Nanobody designs against a DUF2383 domain-containing protein

The binder covers a helical surface on a DUF2383 domain-containing protein from Verrucomicrobiota. Aromatic and aliphatic side chains make up much of this patch, with polar ones along its edge. The binder is a 125-residue nanobody, numbered sequentially along its chain. Every structure here is a model, and every gain, loss or lack of change is estimated by computation, not measured.

Target sequence: MSSTLTKEMKDMKDCIDACNSLLRGELSAIETYSMAIHTYVGEPEALALEKIRSEHIESANLLRQNVKAMGGEPDHNSGAWGTFAKTVQSTANMLGERTAINVLLQGEEHGRNSYNAALENDDVMPECKELISSILLPRILRHIAVLETLGVPAN

Starting nanobody: QVQLVESGGGVVQTGDSLMLSCTVSGHSLRKLILGWFRQTPRKQREFVAAIRPGIDFAIYGNSVKGRFTVSRDNAKNMVYLRMNSLKPEDTAVYFCAVLAGNDEDYLQHTEINYWGQGTQVTVSS

Predicted structure:
């Protein structure tokens, strides 16, 4: 096997791994929004949160399609961020503190940082970067803006 | 059993910085989600910050984001809270706590079972 072919196979695997990391982030977002929506049942915030969760579901589907197109296997499990964020949200809820929107906002900021890092990552293929820059990252930025609006009136 | 001891509290002026430490014994720091909370006499405990020491994830409470930084020293099994731009409303007893195990295998998620005794921070006008 030539060293050029081995390098190209490694580069494809690295891109698949990067996109699966982003997919795990989107799965984490779906889970943390589901928990937050339950906290806001019957309140006006729930409608906005449900809409954002639906966009994360679509983003996860786009990343699955992208991983499959590269010949990879899409990950089915959320990442370490999801468990961490849910633990923090659950703990604050038990203390009677309403932190769900703040935790979601910091989760979206984590996702923004991850997408920005992927755009600078030479292992990520141009087709994946186009998906990120044209669809996925703009969604994250809109989610951040919505969440910031939801958090400010409580002041 | 896991034991947590906070230190570094004291009396400071508005605008000062202070660093709190939490010494963790009885368990490796790498497998824990840890948090900082604070208590004033009139309120329930307020979430301040959490950290996942195996990966540098952190989450902050609304009132401290941008001013406070949580960090760790795995070799010393310590977690820190650096508090910058302190305000009188930051006056509280600060507690370190284990929130859960973070590698899916060691501790039950969602229960706070281990708290420190707390350290007082007082910020003068």
């Amino acid at each position: 096997m030539s060293s050029t072919l081995t390098k190209e196979m490694k580069d494809m695997k690295d891109c698949i791994d990067a996109c699966n990391s982003l997919l795990r982030g989107e799965l984490s977002a779906i889970e943390t929004y589901s928990m937050a929506i339950h906290t806001y049942v019957g309140e006006p915030e729930a409608l906005a949160l449900e809409k954002i969760r639906s966009e994360h579901i679509e983003s996860a589907n786009l990343l699955r399609q992208n991983v499959k197109a590269m010949g990879g296997e899409p990950d089915h499990n959320s990442g370490a961020w999801g468990t961490f964020a849910k633990t923090v949200q659950s703990t604050a809820n038990m203390l009677g503190e309403r932190t769900a929107i703040n935790v979601l906002l910091q989760g979206e900021e984590h996702g923004r940082n991850s997408y920005n890092a992927a755009l600078e990552n030479d292992d990520v293929m141009p087709e994946c970067k186009e998906l990120i820059s044209s669809i996925l990252l703009p969604r994250i930025l809109r989610h951040i803006a919505v969440l910031e609006t939801l958090g400010v009136p409580a002041n | 059993q896991v034991q947590l001891v906070e230190s570094g509290g004291g009396v400071v002026q508005t605008g000062d910085s202070l660093m709190l430490s939490c010494t963790v014994s009885g368990h490796s720091l790498r497998k824990l989600i840890l948090g900082w909370f604070r208590q004033t006499p009139r309120k329930q405990r307020e979430f301040v910050a959490a950290i996942r020491p195996g990966i540098d994830f952190a989450i902050y409470g609304n009132s401290v984001k941008g001013r406070f930084t949580v960090s760790r020293d795995n070799a010393k099994n310590m977690v820190y809270l650096r508090m910058n731009s302190l305000k009188p409303e930051d006056t509280a007893v600060y507690f370190c706590a284990v929130l859960a195990g973070n590698d899916e295998d060691y501790l039950q998620h969602t229960e706070i079972n281990y708290w420190g005794q707390g350290t007082q921070v007082t910020v003068s006008s």

In the starting model, the binder's CDR2 gathers around target Trp81 and Phe84, while CDR1 and CDR3 reach target Thr87. The framework touches target Val88, Thr91 and Leu95 and makes polar contacts that include Asn102, Gln106 and Glu109. This is the first working design, and each design is compared with the working design of the moment. Swapped residues always belong to the binder.

Design 1. Valine in place of Leu99, in CDR3, is predicted to be strongly deleterious. The leucine rests against target Thr87, Val88 and Thr91, whereas the variant cannot be placed on the target with confidence. Valine is hydrophobic too, but it is shorter and branches nearer the backbone, so reach and shape probably matter here.

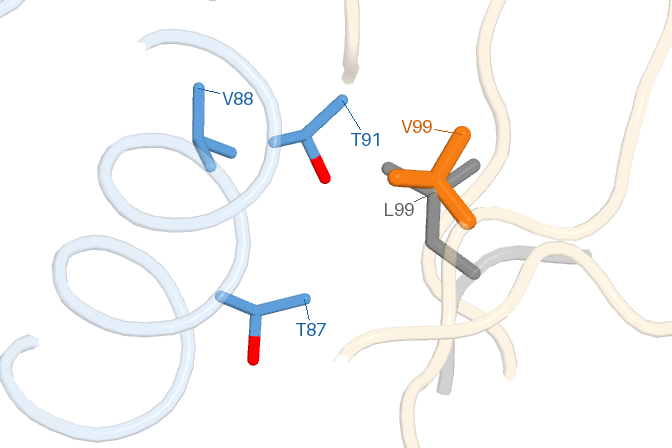
Valine in place of Leu99 near target Thr87, Val88 and Thr91, with the old side chain gray, the new one orange and target residues blue, as in all close-ups. Here and below, any dashes link polar atoms that lie close in one sampled model; the text follows the consensus of the predictions, so the two can differ.

Design 2. Phenylalanine in place of both Ile55 and Ile59, with leucine in place of Phe57, is predicted to be neutral. Within this CDR2 set, Phe59 keeps the isoleucine's contacts with target Trp81, Phe84, Ala85, Val88 and Val103 and adds Gln106. Leu57 holds target Trp81 but gives up Ala80, Phe84 and His110, and position 55 loses its faint touch on Ala80. The binder shifts, and gains and losses may cancel. The working design stands.

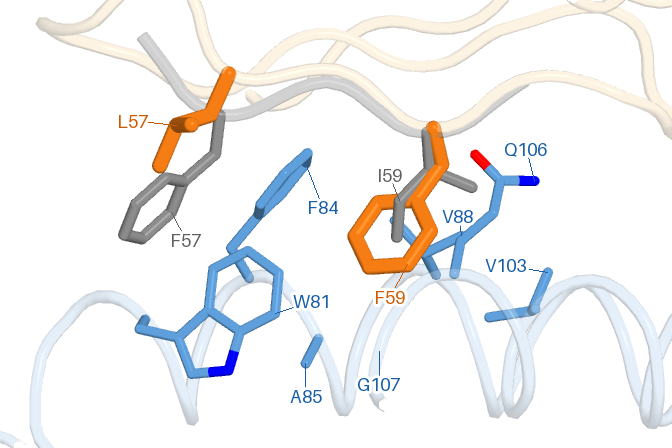
The swaps to Phe59 and Leu57, with target residues including Trp81, Phe84, Val88 and Val103.

Design 3. Tyrosine in place of both Ile51 and Arg52, with valine in place of Ile55, all in CDR2, is predicted to be deleterious. Tyr52 adds target Thr87 to the arginine's contact with Phe84, and Val55 meets Ala80 and Trp81, while Tyr51 makes no lasting contact. However, the binder moves, separating its Ile33 from target Phe84 and its Phe37 from target Thr91. These losses may outweigh the local gains.

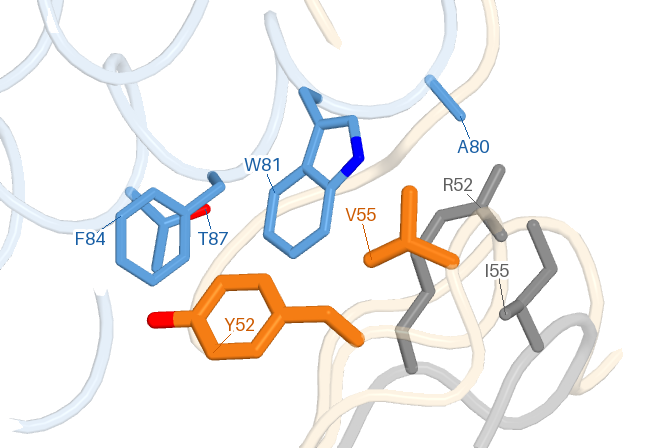
The swaps to Tyr52 and Val55, with target Ala80, Trp81, Phe84 and Thr87.

Design 4. Serine in place of both Arg52 and Ala58 in CDR2, with arginine in place of Ala100 in CDR3, is predicted to be beneficial. Ser52 still meets target Phe84, and positions 58 and 100 only graze the target, as before. Binder Glu46 no longer lies near the like-charged target Glu97. Less repulsion could help, as could less bulk beside Phe84, but no single swap can take the credit. This becomes the working design.

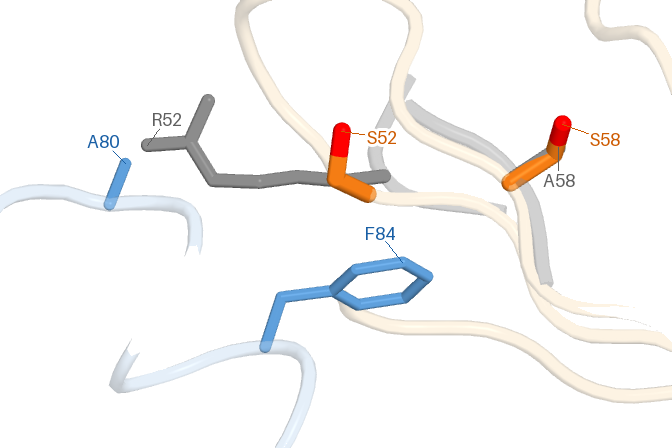
The swaps to Ser58 and Ser52, with target Ala80 and Phe84.

Design 5. Methionine in place of the new Ser52 is predicted to be deleterious. The longer side chain extends from target Phe84 to Ala80 and Trp81, and binder Glu46 is again near target Glu97. Extra hydrophobic contact does not pay here, perhaps because it crowds the CDR2 loop.

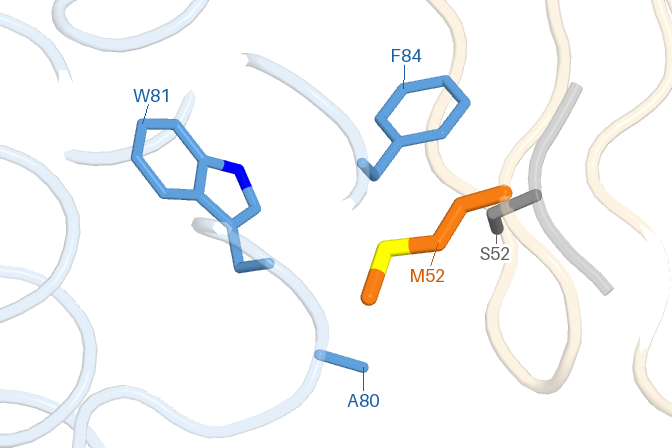
Methionine in place of Ser52, with target Ala80, Trp81 and Phe84.

Design 6. For asparagine in place of Thr110, in CDR3, the predicted effect is neutral. The threonine's contact with target Thr87 gives way to a glancing one with Met94. Binder Arg100 settles against Thr87 and may compensate, although the Glu46 approach to target Glu97 also returns. The swap is not kept.

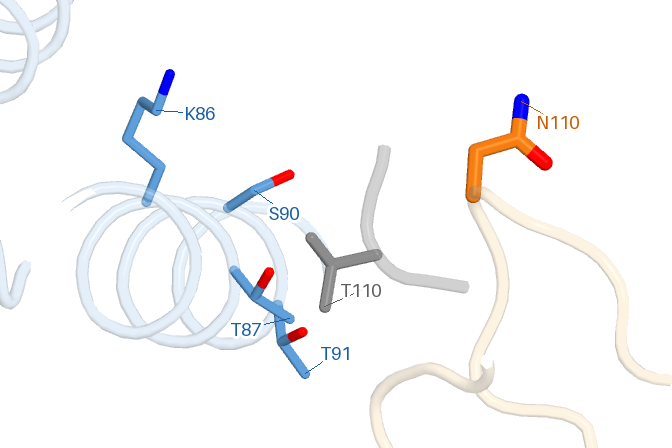
Asparagine in place of Thr110, with target Lys86, Thr87, Ser90 and Thr91.

Design 7. Asparagine in place of Phe57 is predicted to be neutral. The ring lies against target Ala80, Trp81, Phe84 and His110, and the small amide retains only Trp81 and Phe84. An aromatic side chain therefore seems dispensable at this CDR2 position, though Phe57 stays in the working design.

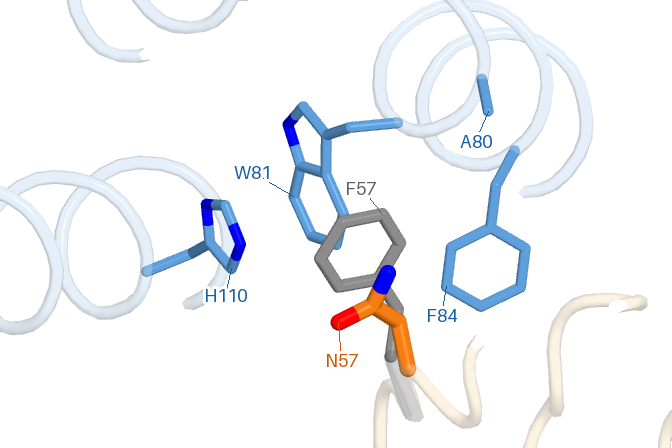
Asparagine in place of Phe57, with target Ala80, Trp81, Phe84 and His110.

Design 8. Aspartate in place of Ile59 is predicted to be strongly deleterious. The isoleucine nestles among target Trp81, Phe84, Ala85, Val88 and Val103, of which aspartate keeps only Phe84. Binder Phe47 picks up target Val103 without rescuing the design. A short, charged side chain probably both underfills this hydrophobic site and pays heavily for shedding water.

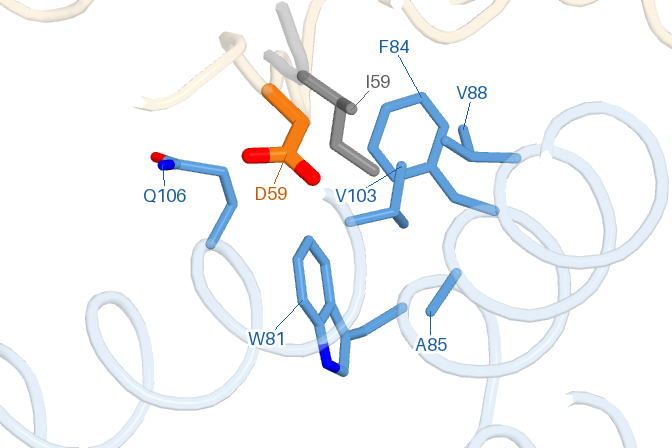
Aspartate in place of Ile59, with target residues including Trp81, Phe84, Val88 and Val103.

Design 9. With valine in place of Phe57, the prediction is deleterious. Valine keeps target Trp81 and Phe84 and loses Ala80 and His110, just as asparagine does, so the contacts do not explain the difference. Branching next to the backbone may suit this part of CDR2 poorly.

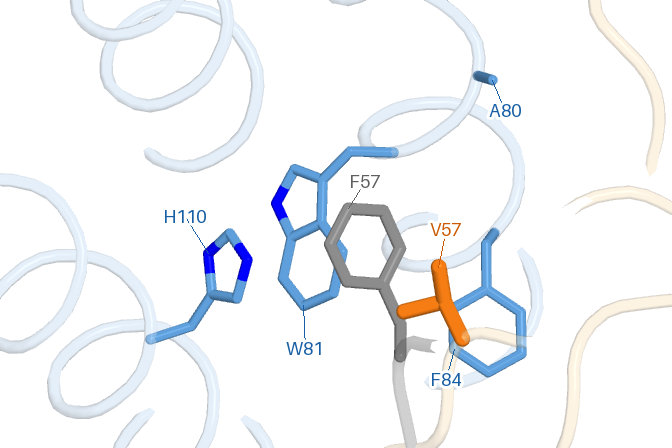
Valine in place of Phe57, with target Ala80, Trp81, Phe84 and His110.

Design 10. Isoleucine in place of Phe57, alanine in place of Ser58 and glutamate in place of Arg100 are together predicted to be deleterious. Ile57 touches only target Trp81, and positions 58 and 100 remain marginal. A new hydrogen bond from the backbone of binder Thr110 to target Ser90 does not offset the loss. Isoleucine branches as valine does, which fits the previous inference, but the charge reversal at 100 or the loss of Ser58 could also contribute.

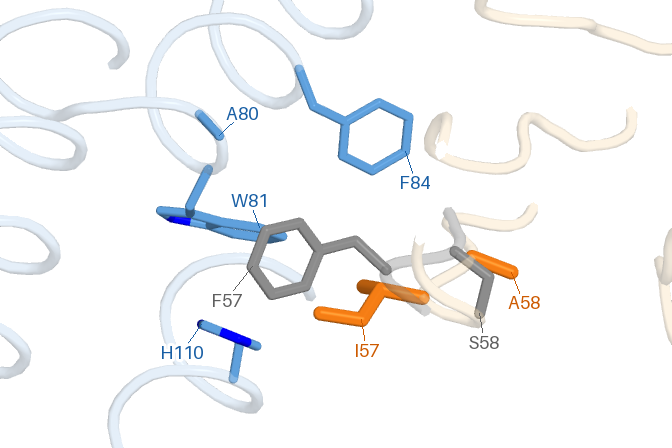
The swaps to Ile57 and Ala58, with target Ala80, Trp81, Phe84 and His110.

Design 11. Leucine in place of both Phe57 and Thr110, with threonine in place of Tyr106, is predicted to be neutral. Leu57, which branches farther out, keeps target Ala80, Trp81 and Phe84. In CDR3, position 106 lets go of target Thr83 and position 110 of Thr87, so those contacts appear expendable. Elsewhere, binder Gln44 hydrogen-bonds to the backbone of target Gly96, and binder Glu46 nears target Glu97. The working design is unchanged.

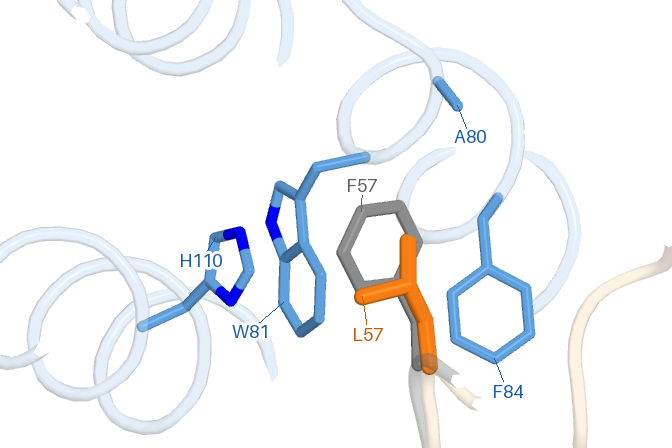
Leucine in place of Phe57, with target Ala80, Trp81, Phe84 and His110.

Design 12. Phenylalanine in place of Ile33, valine in place of Ile59 and isoleucine in place of Thr110 are predicted to be strongly deleterious as a set. In CDR1, Phe33 adds target Thr83 to the existing contacts with Phe84 and Thr87. Val59 keeps target Phe84 and Val88 and meets Gln106, but loses Trp81, Ala85 and Val103, while Ile110 leaves the target. Underfilling at 59 is a plausible cause, though the ring at 33 may share the blame.

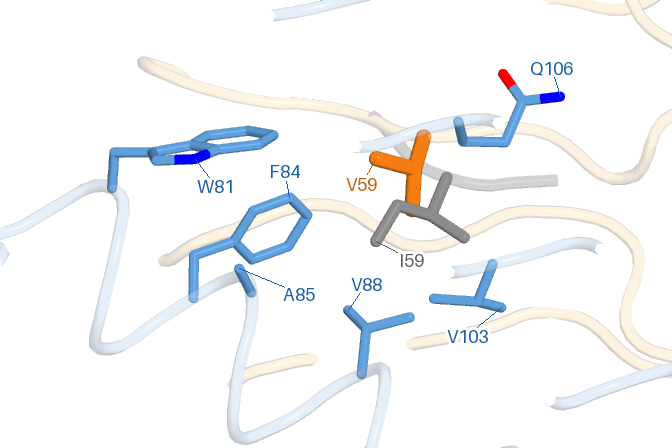
Valine in place of Ile59, with target residues including Trp81, Phe84, Val88 and Val103.

Design 13. Leucine in place of Ile33, threonine in place of Ile59 and serine in place of Leu99 give a strongly deleterious prediction. The original side chains cover the target's hydrophobic center around Phe84 and Val88, and the variant has no reliable modelled placement. Smaller, polar residues at 59 and 99 probably remove too much of that cover, but their effects cannot be separated from that of Leu33.

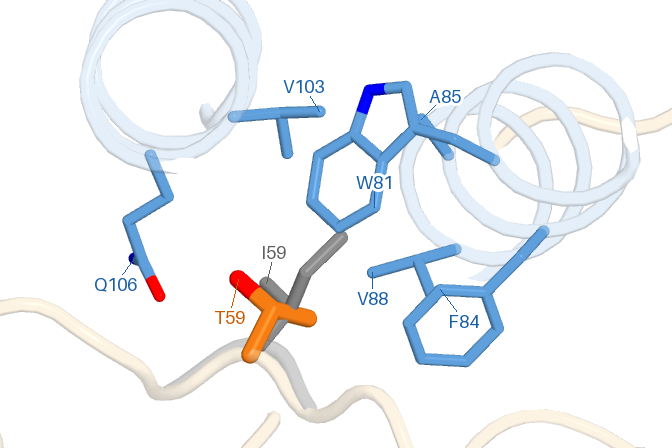
Threonine in place of Ile59, with the variant laid onto the earlier design's pose near target Trp81, Phe84, Val88 and Val103.

Design 14. Glycine in place of Ile55 is predicted to be beneficial. Neither residue makes a persistent contact with the target, so the contacts offer no explanation. Glycine may let the CDR2 loop turn more easily, and it removes a hydrophobic side chain that has no steady partner on the target. The working design now carries Gly55.

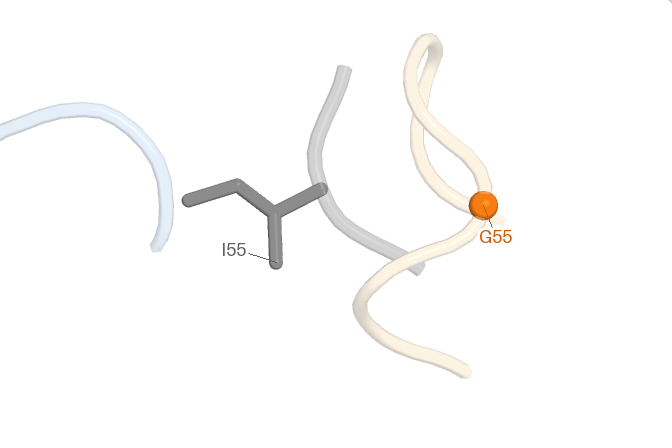
Glycine in place of Ile55, with the old binder laid onto the new pose and no target residue close enough to draw.

Design 15. Glutamine in place of Ile33, alanine in place of Ser52 and phenylalanine in place of Ser58 are jointly predicted to be deleterious. Gln33 still meets target Phe84 and Thr87, Ala52 still meets Phe84, and Phe58 only skims the surface. Binder Phe37 loses target Thr91, while other contacts appear, including binder Trp115 with target Leu95. A polar amide may suit Phe84 less well than isoleucine does, but the cause is not isolated.

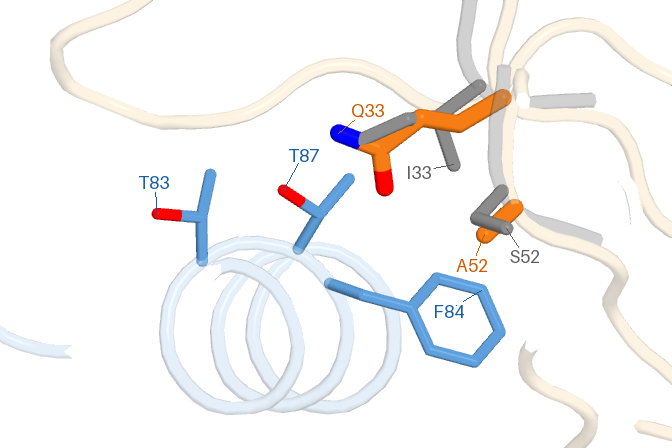
The swaps to Gln33 and Ala52, with target Thr83, Phe84 and Thr87.

Design 16. Valine in place of the binder's Asn102, in CDR3, is predicted to be deleterious. Neither side chain engages the target consistently, and binder Ile59 even gains target Ala85. The contacts leave the loss unexplained, though an effect on loop shape is possible.

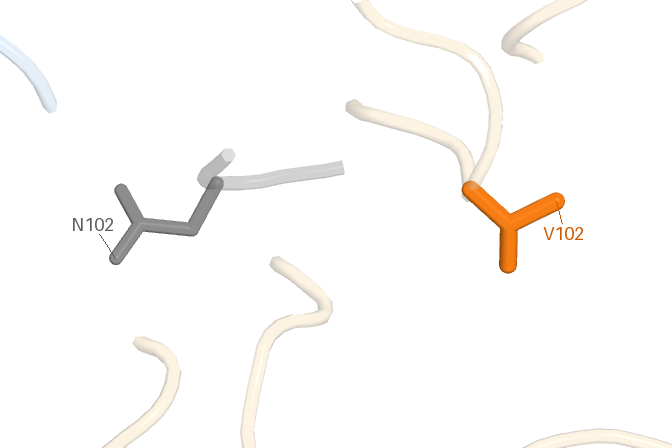
Valine in place of Asn102, with the old binder laid onto the new pose and no target residue close enough to draw.

The best design overall is design 14, which carries Ser52, Gly55, Ser58 and Arg100. It is predicted to be a large improvement on the start, and its interface is modelled with confidence.

Final nanobody: QVQLVESGGGVVQTGDSLMLSCTVSGHSLRKLILGWFRQTPRKQREFVAAISPGGDFSIYGNSVKGRFTVSRDNAKNMVYLRMNSLKPEDTAVYFCAVLRGNDEDYLQHTEINYWGQGTQVTVSS

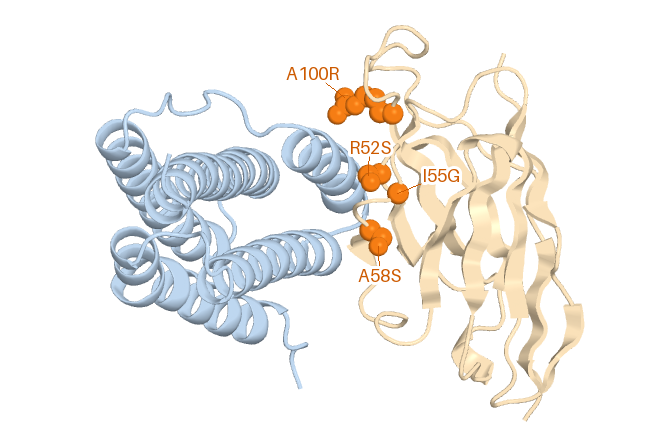
The whole final complex, with the target pale blue, the binder pale orange and side chains that differ from the start as orange spheres.

The predictions favor a binder that covers target Phe84 and Val88 with hydrophobic side chains of sufficient size. Binder positions 59 and 99 appear to carry the most weight. Position 59 suits isoleucine, with phenylalanine tolerated in one combination, and 99 suits leucine. Ile33 completes the cover over target Phe84 and Thr87, and every design that replaces it fares worse, though always alongside other swaps. The framework contributes Phe37 against target Thr91 and Leu95, Phe47 against Val88, backbone hydrogen bonds from Tyr60 to Asn102 and Gln106, and a salt bridge from Lys65 to Glu109. These framework positions are untested by swaps.

Around that center, the predictions favor serine over methionine at binder position 52, glycine over isoleucine at 55, and asparagine over valine at 102. Position 57, beside target Trp81, accepts phenylalanine, asparagine or, in combination, leucine, while designs with valine or isoleucine there fare worse. The predictions weigh most heavily against shortening position 99 or putting a small or charged side chain at 59, and they give no reason to add bulk to CDR2 merely to touch more of the target.